The target was a DNA-binding protein from Gammaproteobacteria.

Target sequence: MKINSSDWHPADIIAALKKKGTTLANLSRQSGLSSSTLSNALARPWTKGEFIIAQALDVEPYEIWPSRYIDSITNEPIKRVLRLTSTTKKKKKRKSTSKRKKINKE

Starting nanobody, numbered sequentially rather than by an antibody scheme: EVQLVESGGGLVQAGGSLRLSCVASGINLSNRYNAWYRQPPGNERDWVATIAVSLLNYADSVKGRFTVSRDNAKNTLYLQMNSLEPEDTATYYCWDYDYDIWGQGTLVTVSS

In silico complex, binder last:
């Protein structure tokens, strides 16, 4: 089986973000992540990070990383979804336990 | 509402050709991640071919015989099937990645 996919080079992704007026670090922070966290999507499959970057670039994630949307053995399509909730794996939301931060702010 | 409607199936002799169509409504097929699958009688649905911006893949069993394409002006996905064999007998479905939807299918029967 021959794969006819071509992922964007990480440098091209970074350049495309700059052309949209942002940076990977800025986008990461705007998404509620540490400034270095979103770069993990460049190195390895990570559905949430891929969605964030793709949305900023106004394209679909499978346009940037076609290889991540096929099975590496069978080459069949893989459906990857952003998990909005997973009650069995969902840690308790710490909204009620995050009171320490409210002291200095808002 | 989003719909995919397959057509073009029928009875054909081994060695023959057919072109299947998948007309989309409610979505624009340009640059989308689409695929054809088939379900042989009494069997599970099998992947056949995929088309996306930078992705064009075929199952080994159809490589060289089948060609997937898209006509954006007609909002239609095609599957050109040449050199058909009896094992190609199946109901063929088109699929859209983003909506995760299928058409109703179109039956292809290949007789020897």
């Amino acid at each position: 089986m021959k794969i006819n996919s071509s992922d964007w080079h990480p440098a091209d992704i970074i350049a495309a973000l700059k052309k949209k007026g942002t940076t990977l670090a800025n986008l990461s922070r705007q998404s509620g992540l540490s400034s270095s966290t979103l770069s993990n999507a460049l190195a390895r499959p990570w559905t949430k990070g891929e969605f964030i970057i793709a949305q900023a670039l106004d394209v679909e994630p499978y346009e940037i990383w076609p290889s991540r949307y096929i099975d590496s053995i069978t080459n069949e399509p893989i459906k990857r979804v952003l998990r909005l909730t997973s009650t069995t794996k969902k840690k308790k939301k710490r909204k009620s336990t995050s009171k320490r931060k409210k002291i200095n702010k808002e | 509402e989003v719909q995919l409607v397959e057509s073009g199936g029928g009875l054909v002799q081994a060695g023959g050709s057919l072109r299947l169509s998948c007309v989309a409504s409610g979505i624009n097929l340009s640059n989308r991640y689409n695929a054809w699958y088939r379900q042989p009688p009494g069997n599970e649905r099998d992947w056949v071919a995929t088309i996306a911006v930078s992705l064009l893949n075929y199952a080994d069993s159809v490589k060289g015989r089948f060609t997937v394409s898209r006509d954006n002006a007609k909002n239609t996905l095609y599957l050109q099937m040449n050199s058909l064999e009896p094992e190609d007998t199946a109901t063929y479905y088109c699929w859209d990645y983003d909506y995760d939807i299928w058409g109703q299918g179109t039956l292809v029967t290949v007789s020897s």

None of these binders was made or tested, so every structure and binding effect here is a prediction.

Step 1 combined Y33→N, L55→I, N57→T and D98→H, and the predicted change in binding was a large decrease. The variant had no reliable pose. In the starting binder, Y33 in CDR1 lay against target Y62, Y69 and P77, L55 in CDR2 met target I70, and D98 in CDR3 hydrogen-bonded to target Y62. Disturbing any of these could have hurt. The starting design remained the template, the best design so far.

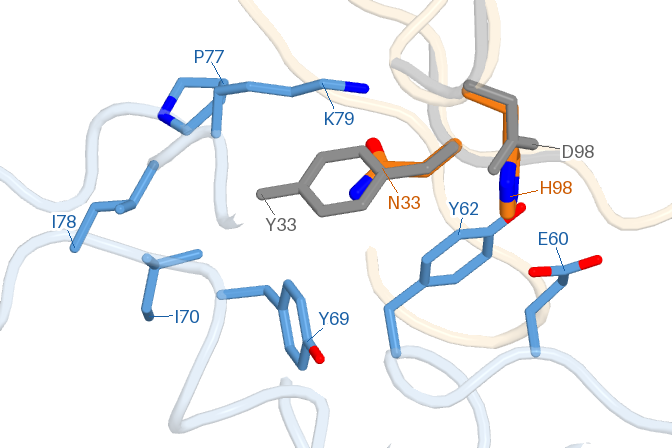
Y33→N and D98→H on the template's pose near target E60, Y62, Y69 and P77, with old side chains gray, new ones orange and target residues blue. Each close-up shows one of several predicted models, with close polar atoms joined by dashes; the text goes by what most predictions agree on, which may be fewer bonds.

Here's my read on step 2, T50→Q, V53→N, L56→A and Y97→V: probably a large loss in affinity, going by the prediction. The binder could not be placed with confidence. Its CDR3 Y97 had rested on target Y62, Y69 and K79 and hydrogen-bonded to the R80 backbone. Valine lacks that reach, although the three CDR2 mutations may have shared the blame.

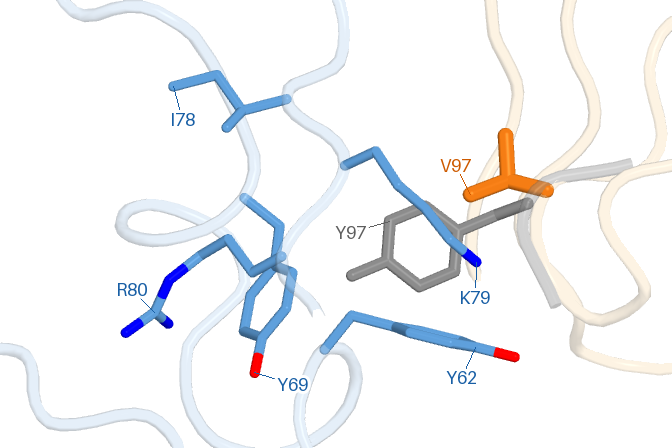
Y97→V on the template's pose, beside target Y62, Y69, K79 and R80.

With Y33→L, L55→R, N57→L and D98→N in step 3, the binder was expected to bind less tightly. In a shifted pose, L33 kept target Y62 and P77 but lost Y69, and R55 only grazed target I70. New contacts, including L57 against target I70 and a hydrogen bond from N98 to target E60, apparently did not compensate.

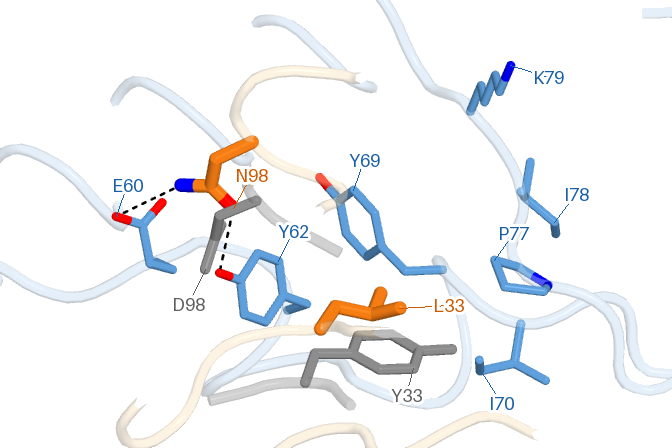
Y33→L and D98→N near target E60, Y62, Y69 and P77.

Step 4, D98→S alone, fell far short of the template in the prediction and gave no dependable pose. The binder's aspartate had sat near the like charge of target E60, but had also packed against target Y62 and hydrogen-bonded to it. Removing the repulsion was evidently not enough, perhaps because serine offered Y62 too little support.

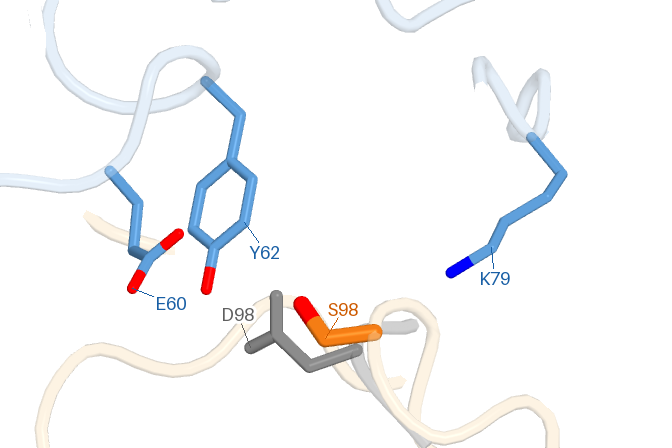
D98→S on the template's pose, with target E60, Y62 and K79.

For L55→Q in step 5, the computed effect on binding was a decrease. This CDR2 residue traded packing against target I70 for a hydrogen bond to target S6. The pose moved, and binder framework residue Y37 left target P77. I infer that a nonpolar side chain suited this spot better.

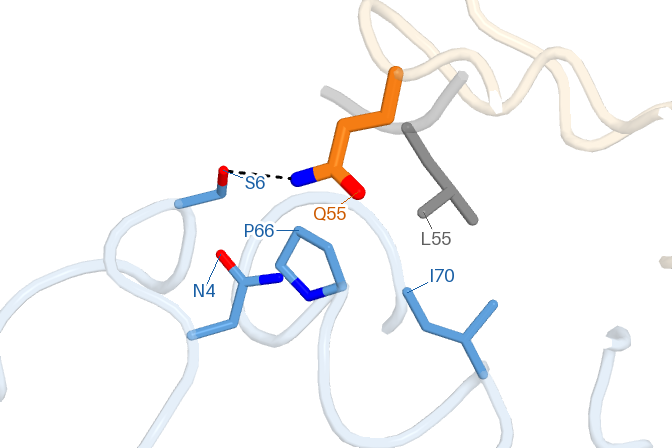
L55→Q near target S6, P66 and I70, with the template overlaid on the new pose.

My read on step 6, N31→M, R32→Y, V53→Y and L56→S, was a large loss in predicted affinity. No convincing pose emerged. Binder N31 and R32 had only brushed the target, and L56 had no steady contact. V53 had sat against target E63, where tyrosine may have been too bulky, but that mutation was not isolated.

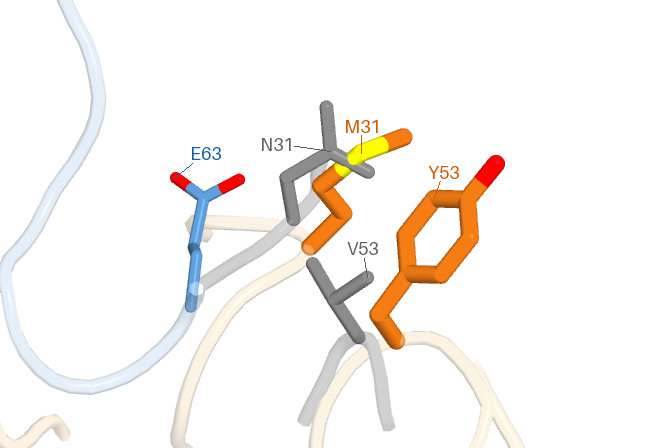
V53→Y and N31→M on the template's pose, near target E63.

With Y33→R alone in step 7, the binder was expected to bind far less tightly, and its placement was uncertain. A flexible, charged side chain had replaced the ring lying against target Y62, Y69 and P77. Tyrosine and proline surfaces pair well with flat aromatics, so arginine was probably a poor match.

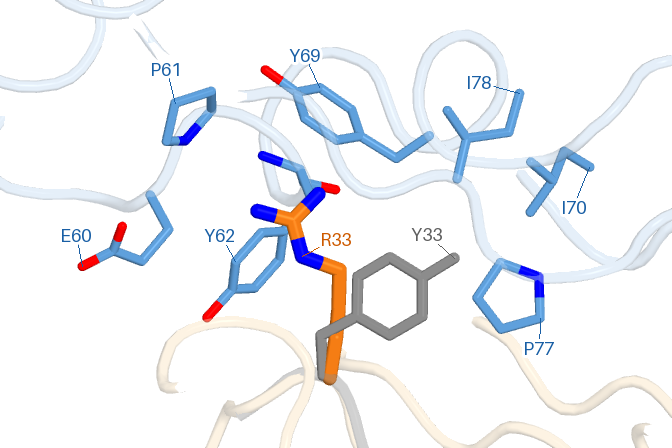
Y33→R on the template's pose, among target Y62, Y69 and P77.

In step 8, the set A52→I, V53→T, N57→R and D98→T outperformed the template in the prediction. Binder A52 had made no steady contact, whereas I52 reached target Y62, P66 and I70 in a shifted pose. R57 lay along target I70 and N75, T53 stayed against target E63, and T98 kept the hydrogen bond to target Y62 without putting a negative charge near E60. Fuller packing and less repulsion could both have helped. All four mutations were carried into the new template.

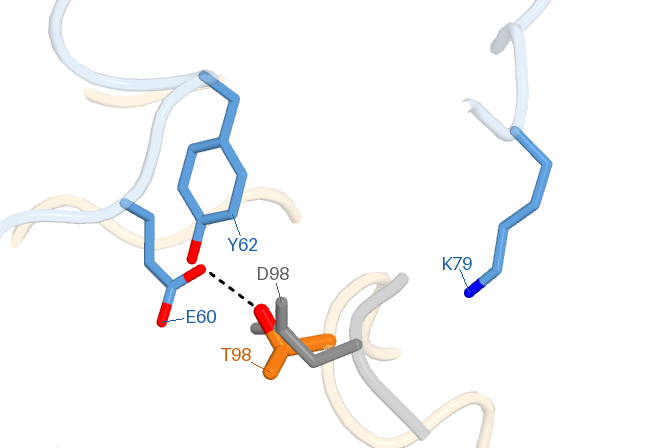
D98→T beside target E60, Y62 and K79.

For Y33→F in step 9, the predicted change in binding was an increase. Phenylalanine kept the packing against target Y62, Y69 and P77 while giving up the hydrogen bond to the Y69 backbone. The ring seems to have been the useful part, and the hydroxyl's bond may not have repaid the cost of taking it out of water. F33 joined the template.

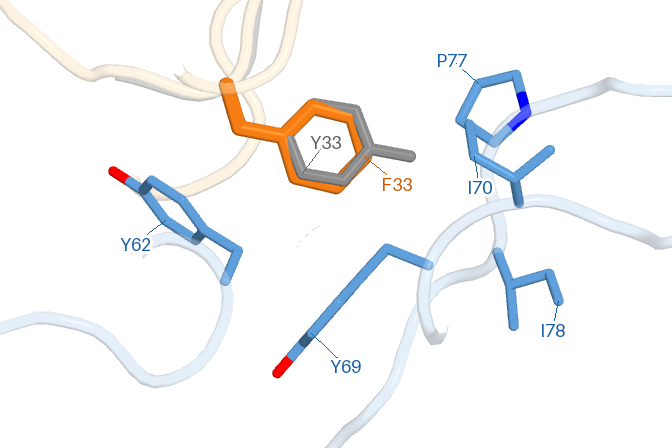
Y33→F among target Y62, Y69 and P77.

I read step 10, R32→K, T53→I, Y58→W and Y97→V, as a large loss in modelled affinity. Binder K32 and I53 behaved much like their predecessors, and W58 lost only a faint contact. The clearest difference was V97, which merely brushed target K79 and gave up target Y62, Y69 and the bond to R80. That made it the likeliest cause, though unproven.

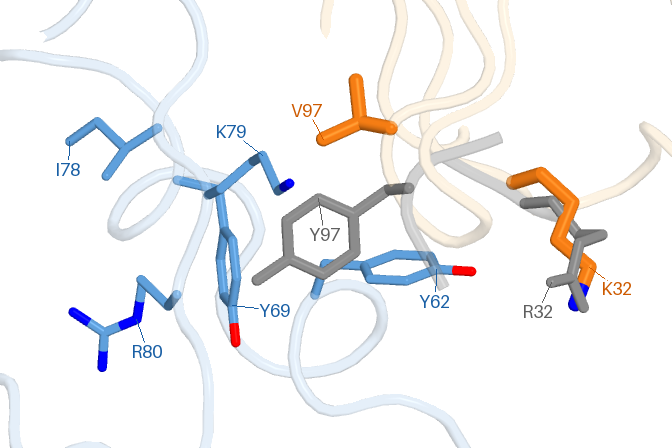
Y97→V and R32→K near target Y62, Y69, K79 and R80.

With N31→L, T50→I and L55→T in step 11, binding was expected to be much weaker. The pose shifted and I50 gained packing against target P77. However, L55 had covered target S6, P66 and I70, while T55 kept P66, hydrogen-bonded to S6 and lost I70. The trade resembled step 5 and may have been similarly costly.

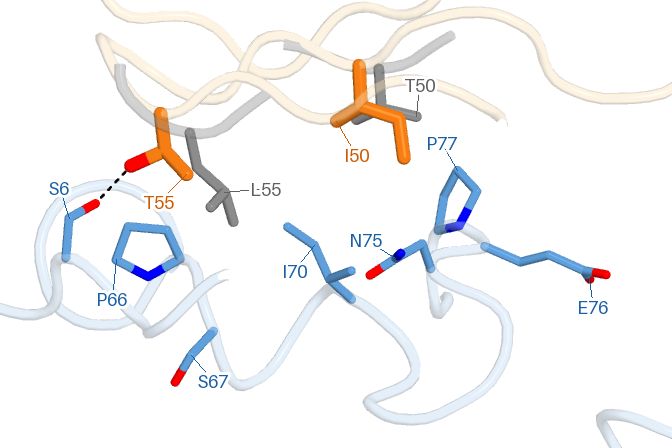
L55→T and T50→I near target S6, P66, I70 and P77.

Step 12, comprising N28→T, F33→L, L55→G and R57→Y, was predicted to underperform the template by a wide margin. L33 lost target Y69, and G55 made no steady contact, although Y57 still met target I70. As the pose moved, binder I52 left target I70 and binder D100 lost its salt bridge to target K79. Shrinking two packing residues at once plausibly unsettled the interface.

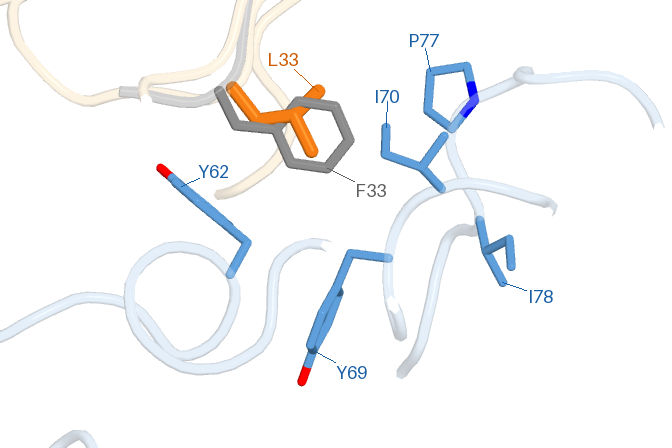
F33→L among target Y62, Y69 and P77.

For N31→Y, F33→M and T50→Y in step 13, the computed change in binding was a steep decrease. With no trustworthy pose, the reason is a guess. M33 removed the binder's ring from target Y62, Y69 and P77, while Y50 may have crowded target I70 and P77, which threonine had only skimmed.

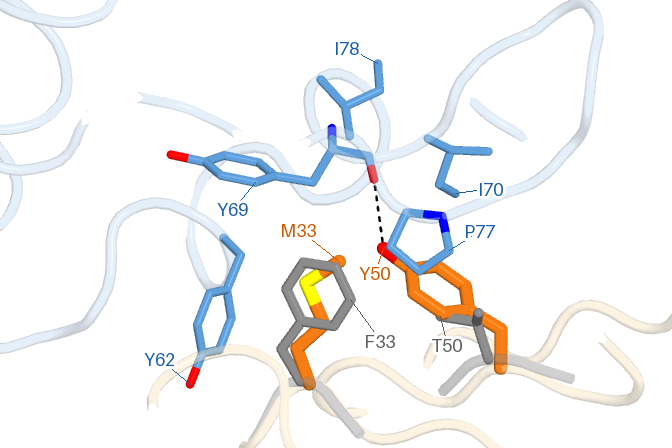
F33→M and T50→Y on the template's pose, near target Y62, Y69, I70 and P77.

Here's my read on step 14, F33→L, I52→A, R57→N and T98→D: probably much lower affinity, as modelled. In the altered pose, L33 packed against only target Y62, A52 lost its hold, and N57 swapped target I70 for a hydrogen bond to the N75 backbone. D98 again sat near target E60, and the binder's D100 salt bridge disappeared. Thinner packing and poorer charge pairing likely both contributed.

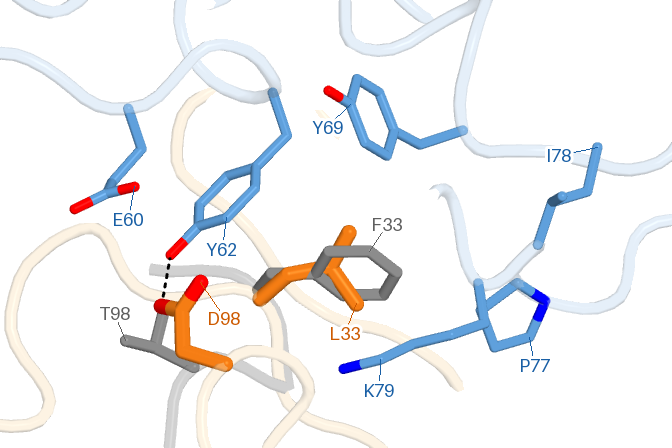
F33→L and T98→D near target E60, Y62, Y69 and P77.

With F33→V, T53→V, R57→V and Y97→F in step 15, the binder was expected to hold far less tightly. No pose could be trusted. Valine at 33 was probably too short to cover target Y62, Y69 and P77, and F97 lacked a hydroxyl to offer the target's R80 backbone. Their effects could not be separated from each other or from the CDR2 mutations.

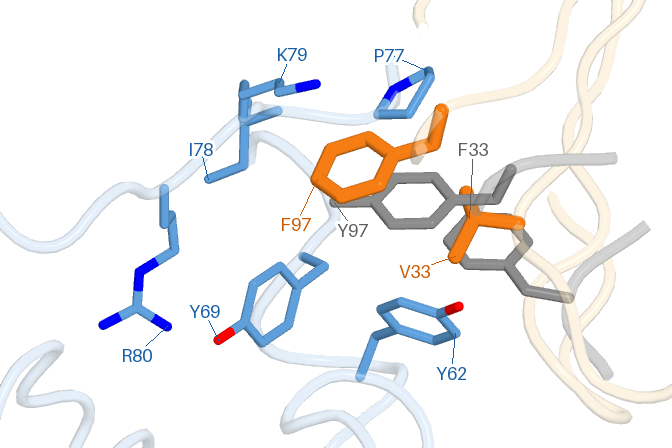
Y97→F and F33→V on the template's pose, near target Y62, Y69, P77 and R80.

In step 16, the set S30→K, N34→L and Y99→R came out ahead of the template in the prediction. None of these CDR1 and CDR3 positions touched the target steadily before or after, so the contacts did not explain the gain. An effect on loop shape or overall charge was possible. All three were carried forward.

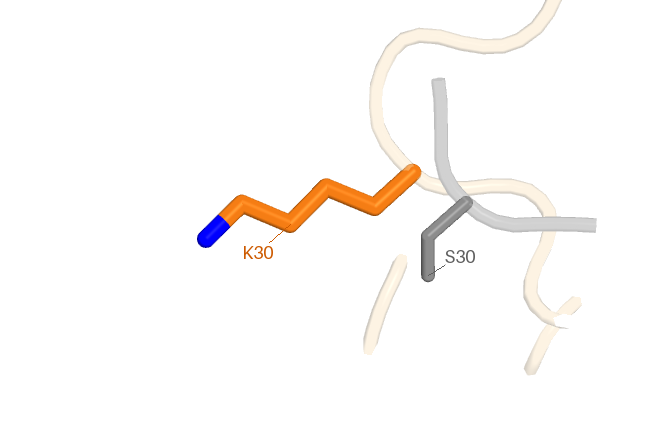
S30→K, with no target residue close enough to draw.

For F33→M, I52→K and L56→F in step 17, predicted binding dropped sharply, and no clear pose was found. Besides removing the ring at binder position 33, this step put a charge where I52 had nestled against target Y62, P66 and I70. That largely nonpolar patch probably suited lysine poorly.

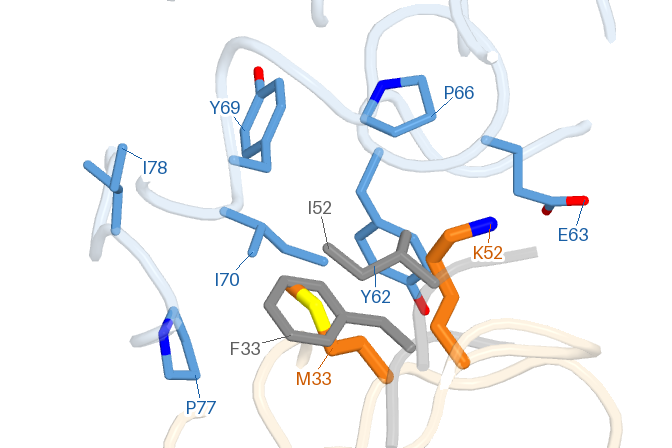
F33→M and I52→K on the template's pose, near target Y62, P66, Y69 and I70.

My read on step 18, Y97→R alone, was a large loss in predicted affinity. The binder's arginine still met target Y69, but lost Y62, K79 and the hydrogen bond to the R80 backbone. It probably could not reproduce the ring's broad contact, and its charge may have been unwelcome beside target K79 and R80.

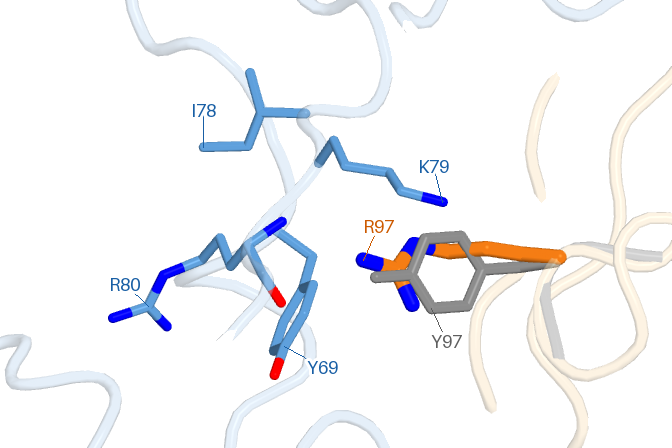
Y97→R near target Y69, K79 and R80, with the template overlaid on the new pose.

With F33→Y in step 19, the binder was expected to bind less tightly. The ring kept its partners and regained the hydrogen bond to the target's Y69 backbone, while binder L55 lost contact with target S67. As in step 9, the hydroxyl appeared to cost more than it gave, so F33 stayed.

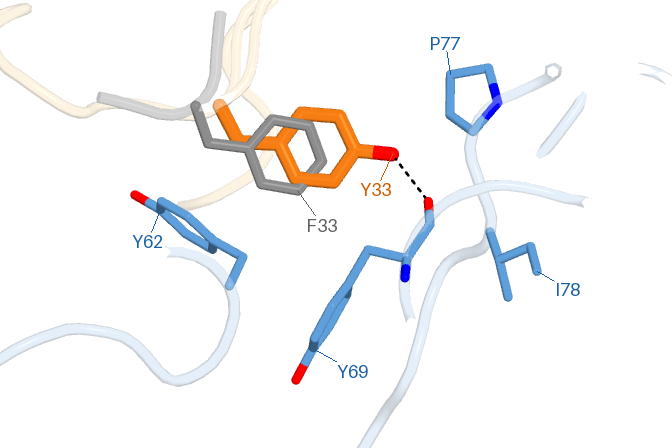
F33→Y among target Y62, Y69 and P77.

The best design overall was the template from step 16, carrying S30→K, Y33→F, N34→L, A52→I, V53→T, N57→R, D98→T and Y99→R. It was predicted to bind far better than the start, with a confidently modelled interface.

Final sequence: EVQLVESGGGLVQAGGSLRLSCVASGINLKNRFLAWYRQPPGNERDWVATIITSLLRYADSVKGRFTVSRDNAKNTLYLQMNSLEPEDTATYYCWDYTRDIWGQGTLVTVSS

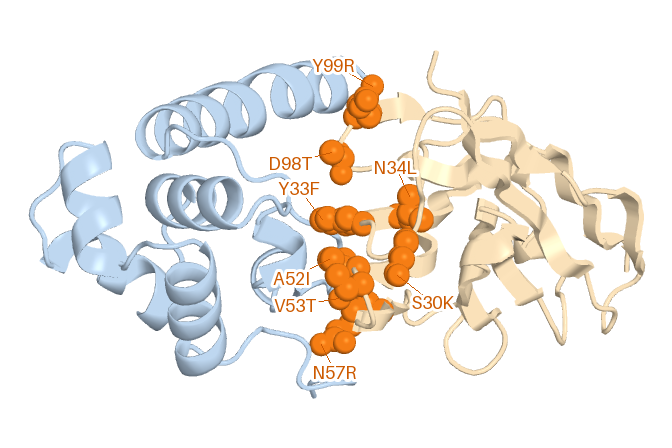
The final complex, with the target pale blue, the binder pale orange and side chains that differ from the start as orange spheres.

For this target, the predictions favored two aromatic anchors on the binder: phenylalanine at 33 against target Y62, Y69 and P77, and tyrosine at 97 against target Y62, Y69 and K79, with a hydrogen bond to the R80 backbone. They also favored nonpolar CDR2 side chains, I52 and L55, over target P66 and I70. Around these, T53 met target E63, R57 lay along target I70 and N75, and neutral T98 hydrogen-bonded to target Y62, although those three and I52 earned their place only as a group. Binder W47 and W95 covered target P77, and D100 paired with target K79, but none of these was varied.

The clearest things to avoid, each predicted to weaken binding on its own, were arginine at binder position 33 or 97, glutamine at 55, and serine in place of aspartate at 98. Every variant without an aromatic ring at 33 or 97 also fared worse. At 33 and 55, the predictions preferred nonpolar packing to an extra hydrogen bond.